Engineer: The target is a bacterial P-II family nitrogen regulator: MKLFVFICNKPEKMEEILEGFLEVGITGATIIDSLGMGRILATEVPIFAGLRKSFFGAATASNKTIISVIREPEKIQAAYHIIEEACGSLDDPGVGIAFTLPVESVKGLMPETE

The starting nanobody, numbered sequentially along its chain, is: QVQLVESGGGLVQAGDSLRLSCAASGRLSRIYRFAWFRQAPGKEREFVAAIKRHIDVSYYADSVRGRFTISKDNAKNTVNLRMNSLKSEDTAIYYCAAIRRVIFSDETLPEEVDYWGQGTQVTVSS

The predicted pose of the binder on its target:
């Protein structure tokens, strides 16, 4: 059982990602409004404002973070495929980062659909 | 904007096996399911099998369960239908289908299909 985390630098793709998650039976996801370090540097330290486009790519100053507790490894692989189809390769700049963490215990997890 | 091309149809004897292939091309974003349908002469198109695109989940019509196997190759964007123990009632034009919407039911209805292939003929002689 894993916590799936995707820090998404393409928040306009969120609807497509959530549709894909539903299709593969990932029905419990939480979306958090989040800020990356690039936005903080661009808005709080003016000398870095000119670096925003070069250093941080075309990514927006804000992003969205998806979290979901996922039981099944094939759904985790499907989540990666869905994200990369919507946003492009996670190896490319400006897309974001996805990873998993082991979940030691959980309460309140709803049954997954097929 | 999505093109589906079937291949592998032909004339076979009852009890034989046949493998159909469907090559999908074009803009495949938000295509969530592929399916095979078939249409015998004088009958409506009927559901045969479906497979989800992003997870290995498959569904079968009762008439083919245990004899047919749907599979996919994501690297080549192909969908295959392996048909074993063919019967004369399996004679039909087989259509590849692609669906752009999320469907919560196992079986796919013809009205839920967004893209159809041209079809390939399968004829099973006794």
């Amino acid at each position: 059982m894993k916590l799936f985390v995707f820090i998404c630098n393409k928040p306009e793709k969120m609807e497509e990602i959530l549709e894909g998650f539903l299709e593969v039976g990932i029905t419990g996801a939480t979306i958090i409004d989040s800020l990356g370090m690039g936005r903080i540097l661009a808005t709080e330290v003016p000398i870095f404002a000119g670096l925003r486009k070069s250093f941080f790519g075309a990514a927006t100053a804000s992003n969205k973070t998806i979290i979901s507790v996922i039981r099944e490894p094939e759904k985790i692989q499907a989540a990666y495929h869905i994200i990369e189809e919507a946003c492009g390769s996670l190896d490319d700049p400006g897309v974001g980062i996805a990873f998993t963490l082991p979940v030691e215990s959980v309460k309140g997890l709803m049954p997954e659909t097929e | 904007q999505v093109q589906l091309v079937e291949s592998g149809g032909g004339l076979v004897q009852a009890g034989d096996s046949l493998r159909l292939s469907c090559a999908a091309s074009g803009r495949l974003s938000r295509i969530y399911r592929f399916a095979w349908f078939r249409q015998a002469p004088g009958k409506e198109r009927e559901f045969v099998a479906a497979i989800k695109r992003h997870i290995d989940v498959s569904y079968y019509a009762d008439s083919v369960r245990g004899r047919f196997t749907i599979s996919k190759d994501n690297a080549k964007n192909t969908v295959n239908l392996r048909m074993n123990s063919l019967k004369s009632e399996d004679t039909a034009i087989y259509y590849c289908a692609a669906i752009r919407r999320v469907i919560f039911s196992d079986e796919t209805l013809p009205e839920e299909v967004d893209y159809w292939g041209q079809g390939t003929q399968v004829t099973v002689s006794s």

Analyst: All structures and binding outcomes here are computed predictions, not measurements.

Engineer: Is the V102Y variant predicted to bind worse than the starting design?

Analyst: Yes, worse. V102, in the binder's CDR3, rests against target E23. With tyrosine there is no reliable pose, so the ring may be too bulky for this spot.

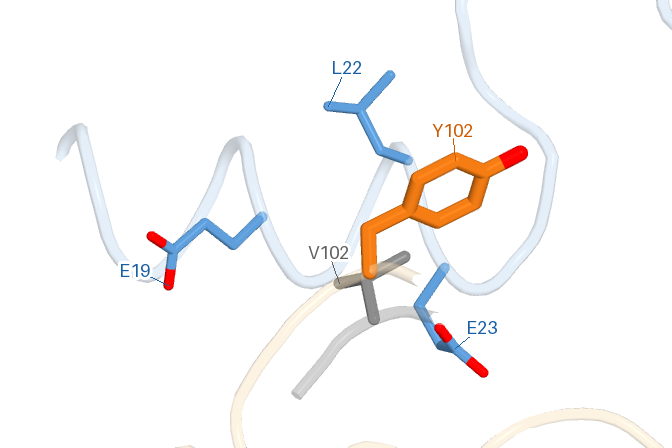
V102Y near target E19, L22 and E23, with the old side chain gray, the new one orange and target residues blue. Dashes in these pictures mark polar contacts in a single prediction; some don't hold up in repeat predictions, and the text doesn't count them.

Engineer: Does predicted binding rise after Y32H?

Analyst: No, it stays about flat. In CDR1, Y32 hydrogen-bonds to target E19 and lies against E19, G20 and E23. Histidine keeps only the packing on E19 and E23, which suggests the hydrogen bond is dispensable. Tyrosine stays.

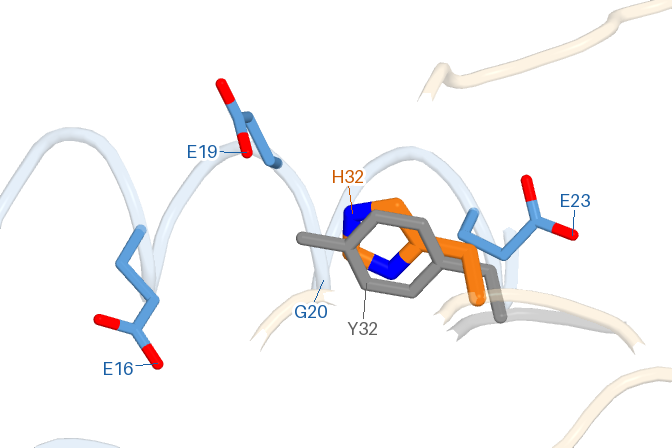
Y32H beside target E16, E19, G20 and E23.

Engineer: Judge the S29N variant: does modelled binding drop?

Analyst: No, it climbs. Serine, in CDR1, only grazes target E16 and E85. Asparagine hydrogen-bonds to E16 and to the backbone of E85, its longer amide apparently bridging two helices. This becomes the running best.

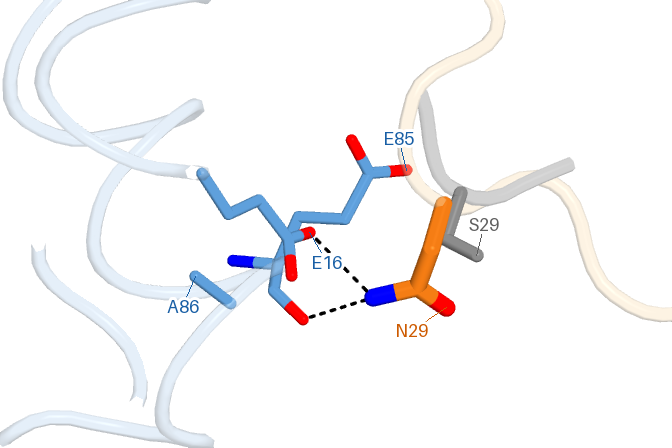
S29N with target E16, E85 and A86.

Engineer: If we swap in H54F, is the binder expected to hold on any differently?

Analyst: Yes, it loses much of its predicted hold. H54, in CDR2, sits against target I82 and hydrogen-bonds to E85. Phenylalanine cannot make that bond, which may matter in this design, but the variant has no trustworthy pose to check.

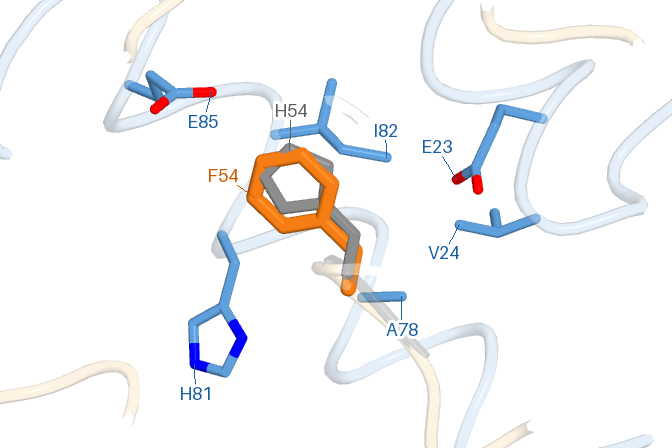
H54F laid onto the earlier design's pose, with target E23, V24, A78, H81, I82 and E85.

Engineer: Up, down or flat: predicted binding after L28N?

Analyst: Down, sharply, with no settled pose. L28 in CDR1 only brushes target E85, so its contacts don't explain the loss.

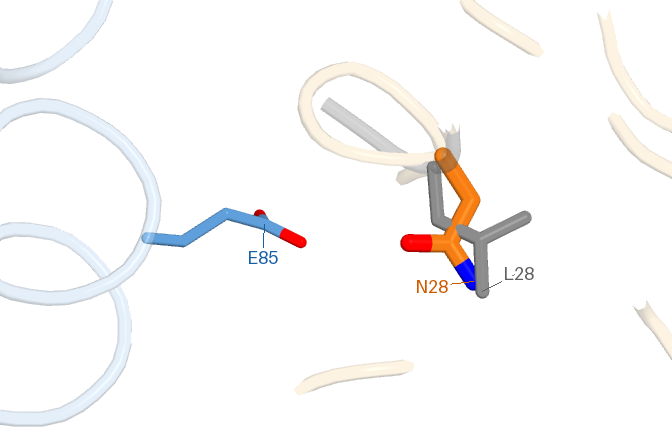
L28N laid onto the earlier design's pose, near target E85.

Engineer: How would you classify the computed effect of H54Y on binding?

Analyst: Greatly decreased. Histidine's contacts with target I82 and E85 give way to an uncertain pose. Tyrosine can donate a hydrogen bond yet fares like phenylalanine, so ring size may be the difficulty in these surroundings.

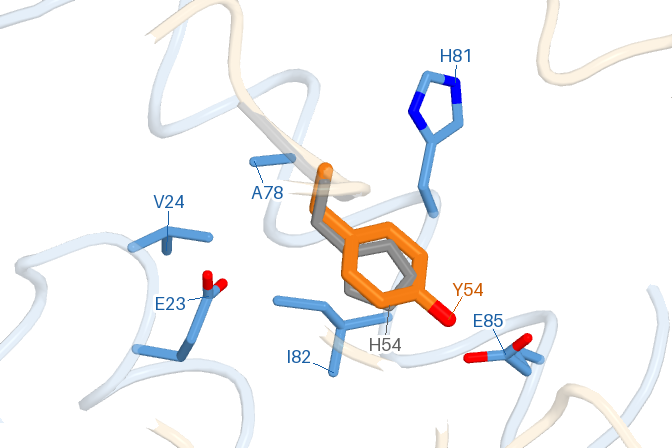
H54Y laid onto the earlier design's pose, with target E23, V24, A78, H81, I82 and E85.

Engineer: Is the variant with R30P, Y32V and F104W predicted to bind worse than the running best?

Analyst: Yes, far worse, and it has no dependable pose. Proline removes CDR1 R30's salt bridge to target E19 and its packing on E16. Valine removes the ring at 32, and tryptophan enlarges the CDR3 side chain resting on target L22. Any of these could be responsible.

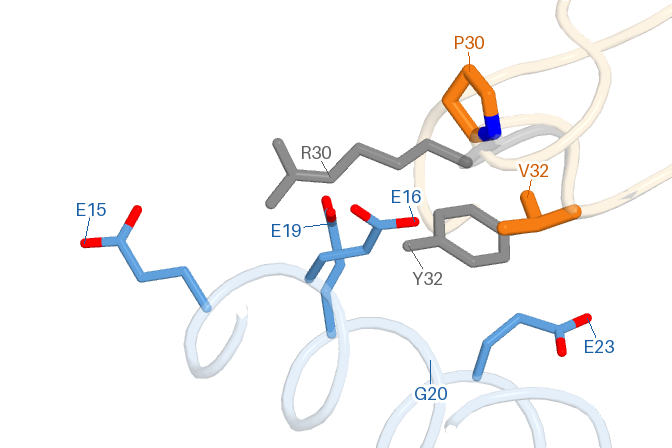
Y32V and R30P laid onto the earlier design's pose, with target E15, E16, E19, G20 and E23.

Engineer: Does modelled binding rise after N29Q, K52N and V102H together?

Analyst: No, it falls steeply. The substitutions alter N29's bridge between target E16 and E85, CDR2 K52's hydrogen bond to the target E23 backbone, and V102's packing on E23. No convincing pose emerges, and the blame can't be assigned.

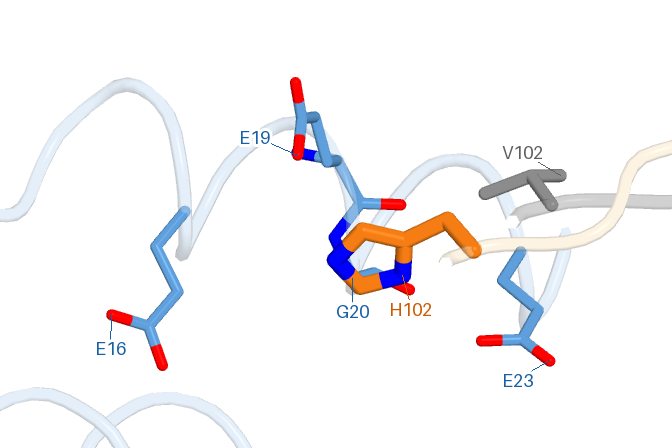
V102H with target E16, E19, G20 and E23.

Engineer: Take L28Q, K52R and H54Y together: does predicted binding drop?

Analyst: No, it holds steady. Q28 grazes target E85 as leucine does. R52 keeps the backbone bond to target E23 and adds a salt bridge. Y54 hydrogen-bonds to target E85 and lies against it, V24, H81 and I82, while binder I55 loses touch with target K75. Tyrosine at 54 is thus tolerated in this company, though which partner helps is unclear. The running best is unchanged.

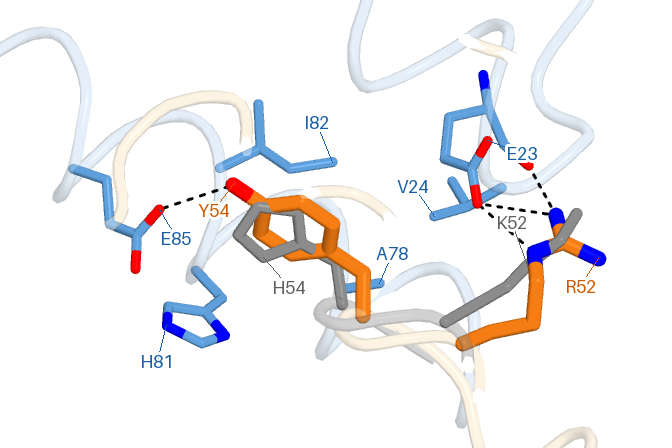
H54Y and K52R with target E23, V24, A78, H81, I82 and E85.

Engineer: With F104Y, is the binder expected to hold on any differently?

Analyst: Not really. Either ring rests on target L22, and the hydroxyl finds no partner. Elsewhere, binder D56 gains a backbone hydrogen bond to target E74, but their like charges come close, as do those of binder R27 and target K13. Phenylalanine stays.

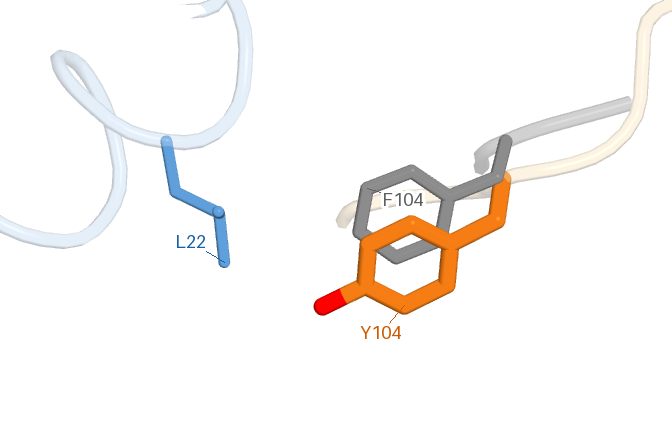
F104Y beside target L22.

Engineer: Up, down or flat: computed binding after Y32W?

Analyst: Up. Tryptophan keeps the hydrogen bond to target E19 and the packing on E19, G20 and E23, and extends to E16. Glycine has no side chain, so G20 plausibly leaves room for a broad ring against the helix. Binder R30 also gains a salt bridge to target E15 and V102 reaches target L22, though R27 sits near target K13. This is the new running best.

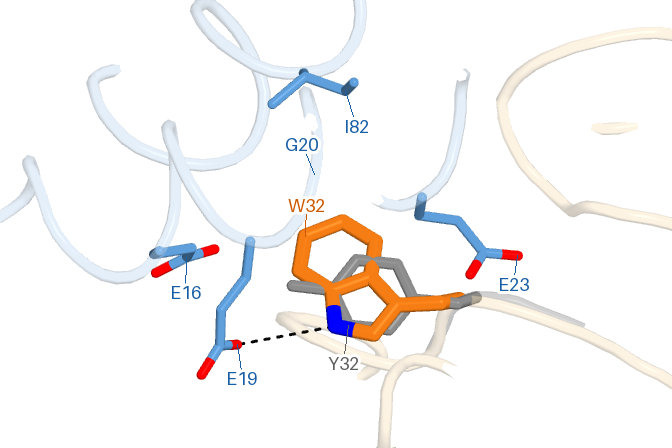
Y32W with target E16, E19, G20, E23 and I82.

Engineer: Classify the predicted effect of I103Y on binding.

Analyst: Essentially unchanged. Both side chains at this CDR3 position merely skim target E23, so the ring has little to work with. It isn't kept.

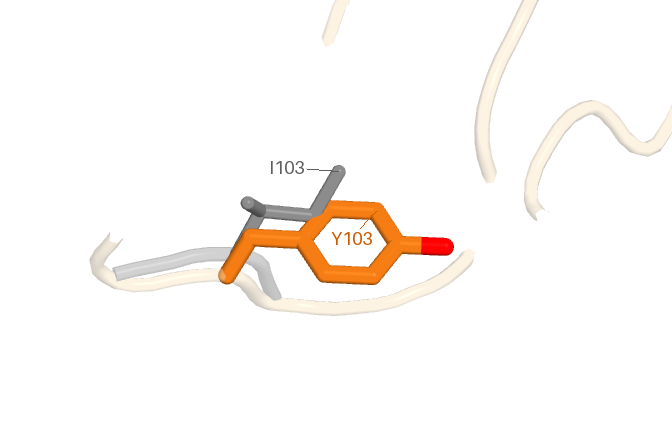
I103Y, with no target residue close enough to be drawn.

Engineer: Is the N29F variant modelled as a worse binder than the running best?

Analyst: Yes, much worse, with no reliable pose. A phenyl ring cannot replace asparagine's hydrogen bonds to target E16 and the E85 backbone, and probably suits this polar spot poorly.

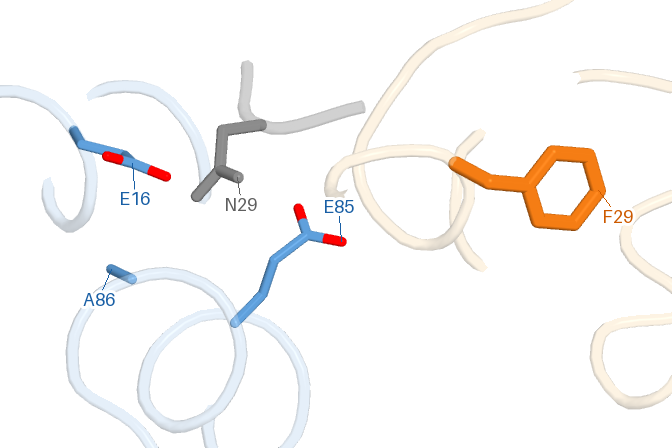
N29F laid onto the earlier design's pose, with target E16, E85 and A86.

Engineer: Does predicted binding rise after R53I?

Analyst: No, it falls a long way. R53 in CDR2 forms a salt bridge with target E85, which the short, uncharged isoleucine cannot. The pose becomes uncertain, suggesting that this charge pair helps anchor the loop.

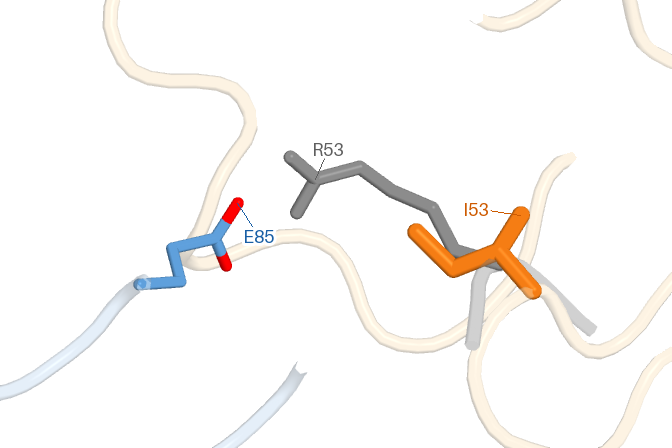
R53I laid onto the earlier design's pose, near target E85.

Engineer: Judge H54F, I103Y and T108I together: does computed binding drop?

Analyst: No, it climbs, and all three enter the running best. F54 gives up histidine's hydrogen bond but lies against target H81, I82 and E85. Neither Y103 nor I108, also in CDR3, makes lasting target contact. Meanwhile binder W32 reaches target I82, and binder R33 meets target E23.

On its own, H54F sharply lowers predicted binding in the earlier design with Y32. Tryptophan at 32 or the accompanying substitutions may change how the ring fits, but no single substitution can take the credit.

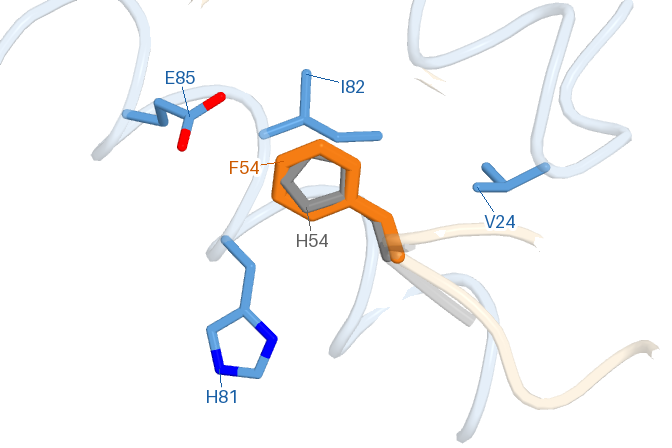
H54F with target V24, H81, I82 and E85.

Engineer: If we swap in N29H, does the predicted hold change?

Analyst: Yes, it weakens. Histidine keeps the hydrogen bond to target E16 and leans on E16 and A86, but loses the bond to the E85 backbone. Binder W32 also comes away from target I82. Asparagine seems better shaped to span the gap, and it stays.

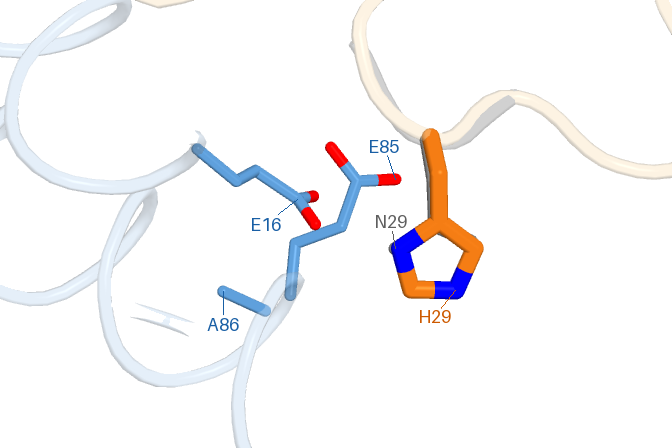
N29H with target E16, E85 and A86.

Engineer: Up, down or flat: modelled binding after D56S?

Analyst: Far down. D56 in CDR2 makes a backbone hydrogen bond to target E74, despite their like charges. Serine keeps that bond, removes the repulsion and adds a hydrogen bond to E74. That looks favorable, so the contacts don't explain the result.

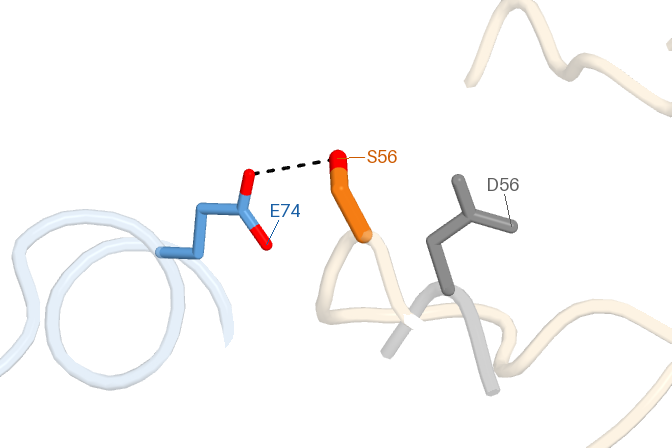
D56S beside target E74.

Engineer: Which design comes out best overall?

Analyst: The one carrying S29N, Y32W, H54F, I103Y and T108I. It is predicted to bind far better than the start, with a confidently modelled interface: QVQLVESGGGLVQAGDSLRLSCAASGRLNRIWRFAWFRQAPGKEREFVAAIKRFIDVSYYADSVRGRFTISKDNAKNTVNLRMNSLKSEDTAIYYCAAIRRVYFSDEILPEEVDYWGQGTQVTVSS

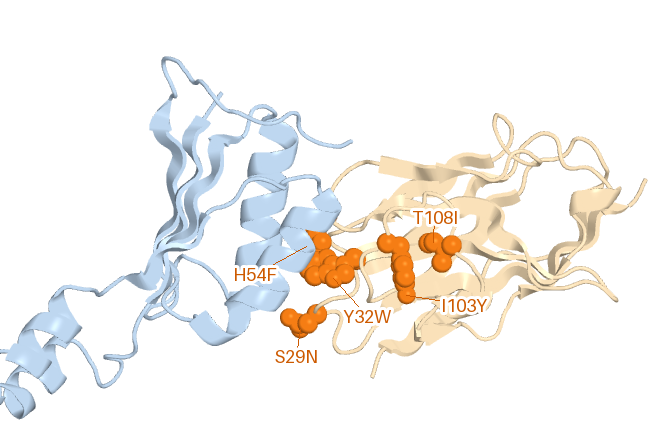
The whole final complex, with the target pale blue, the binder pale orange and side chains that differ from the start as orange spheres.

Engineer: What does this target want from a binder?

Analyst: The predictions favor positive charges and hydrogen-bond donors against its glutamate-rich helices. Binder R30 pairs with target E15 and E19, R33 with E23, and R53 with E85, while K52 bonds to the E23 backbone. At binder position 29 they favor asparagine, whose compact amide links target E16 to the E85 backbone.

They also favor well-placed packing: binder W32 across target G20 and its neighbors, V102 and F104 on target L22, and I55 against target V24, E74 and K75. Phenylalanine at binder 54 sits against target H81, I82 and E85, but larger rings there are tolerated only alongside other changes.

They argue against rings at binder 29, tyrosine at 102 and trading R53 for a hydrophobic side chain. They also disfavor L28N and D56S, a warning that a faint contact or an apparent charge conflict does not make a residue safe to replace.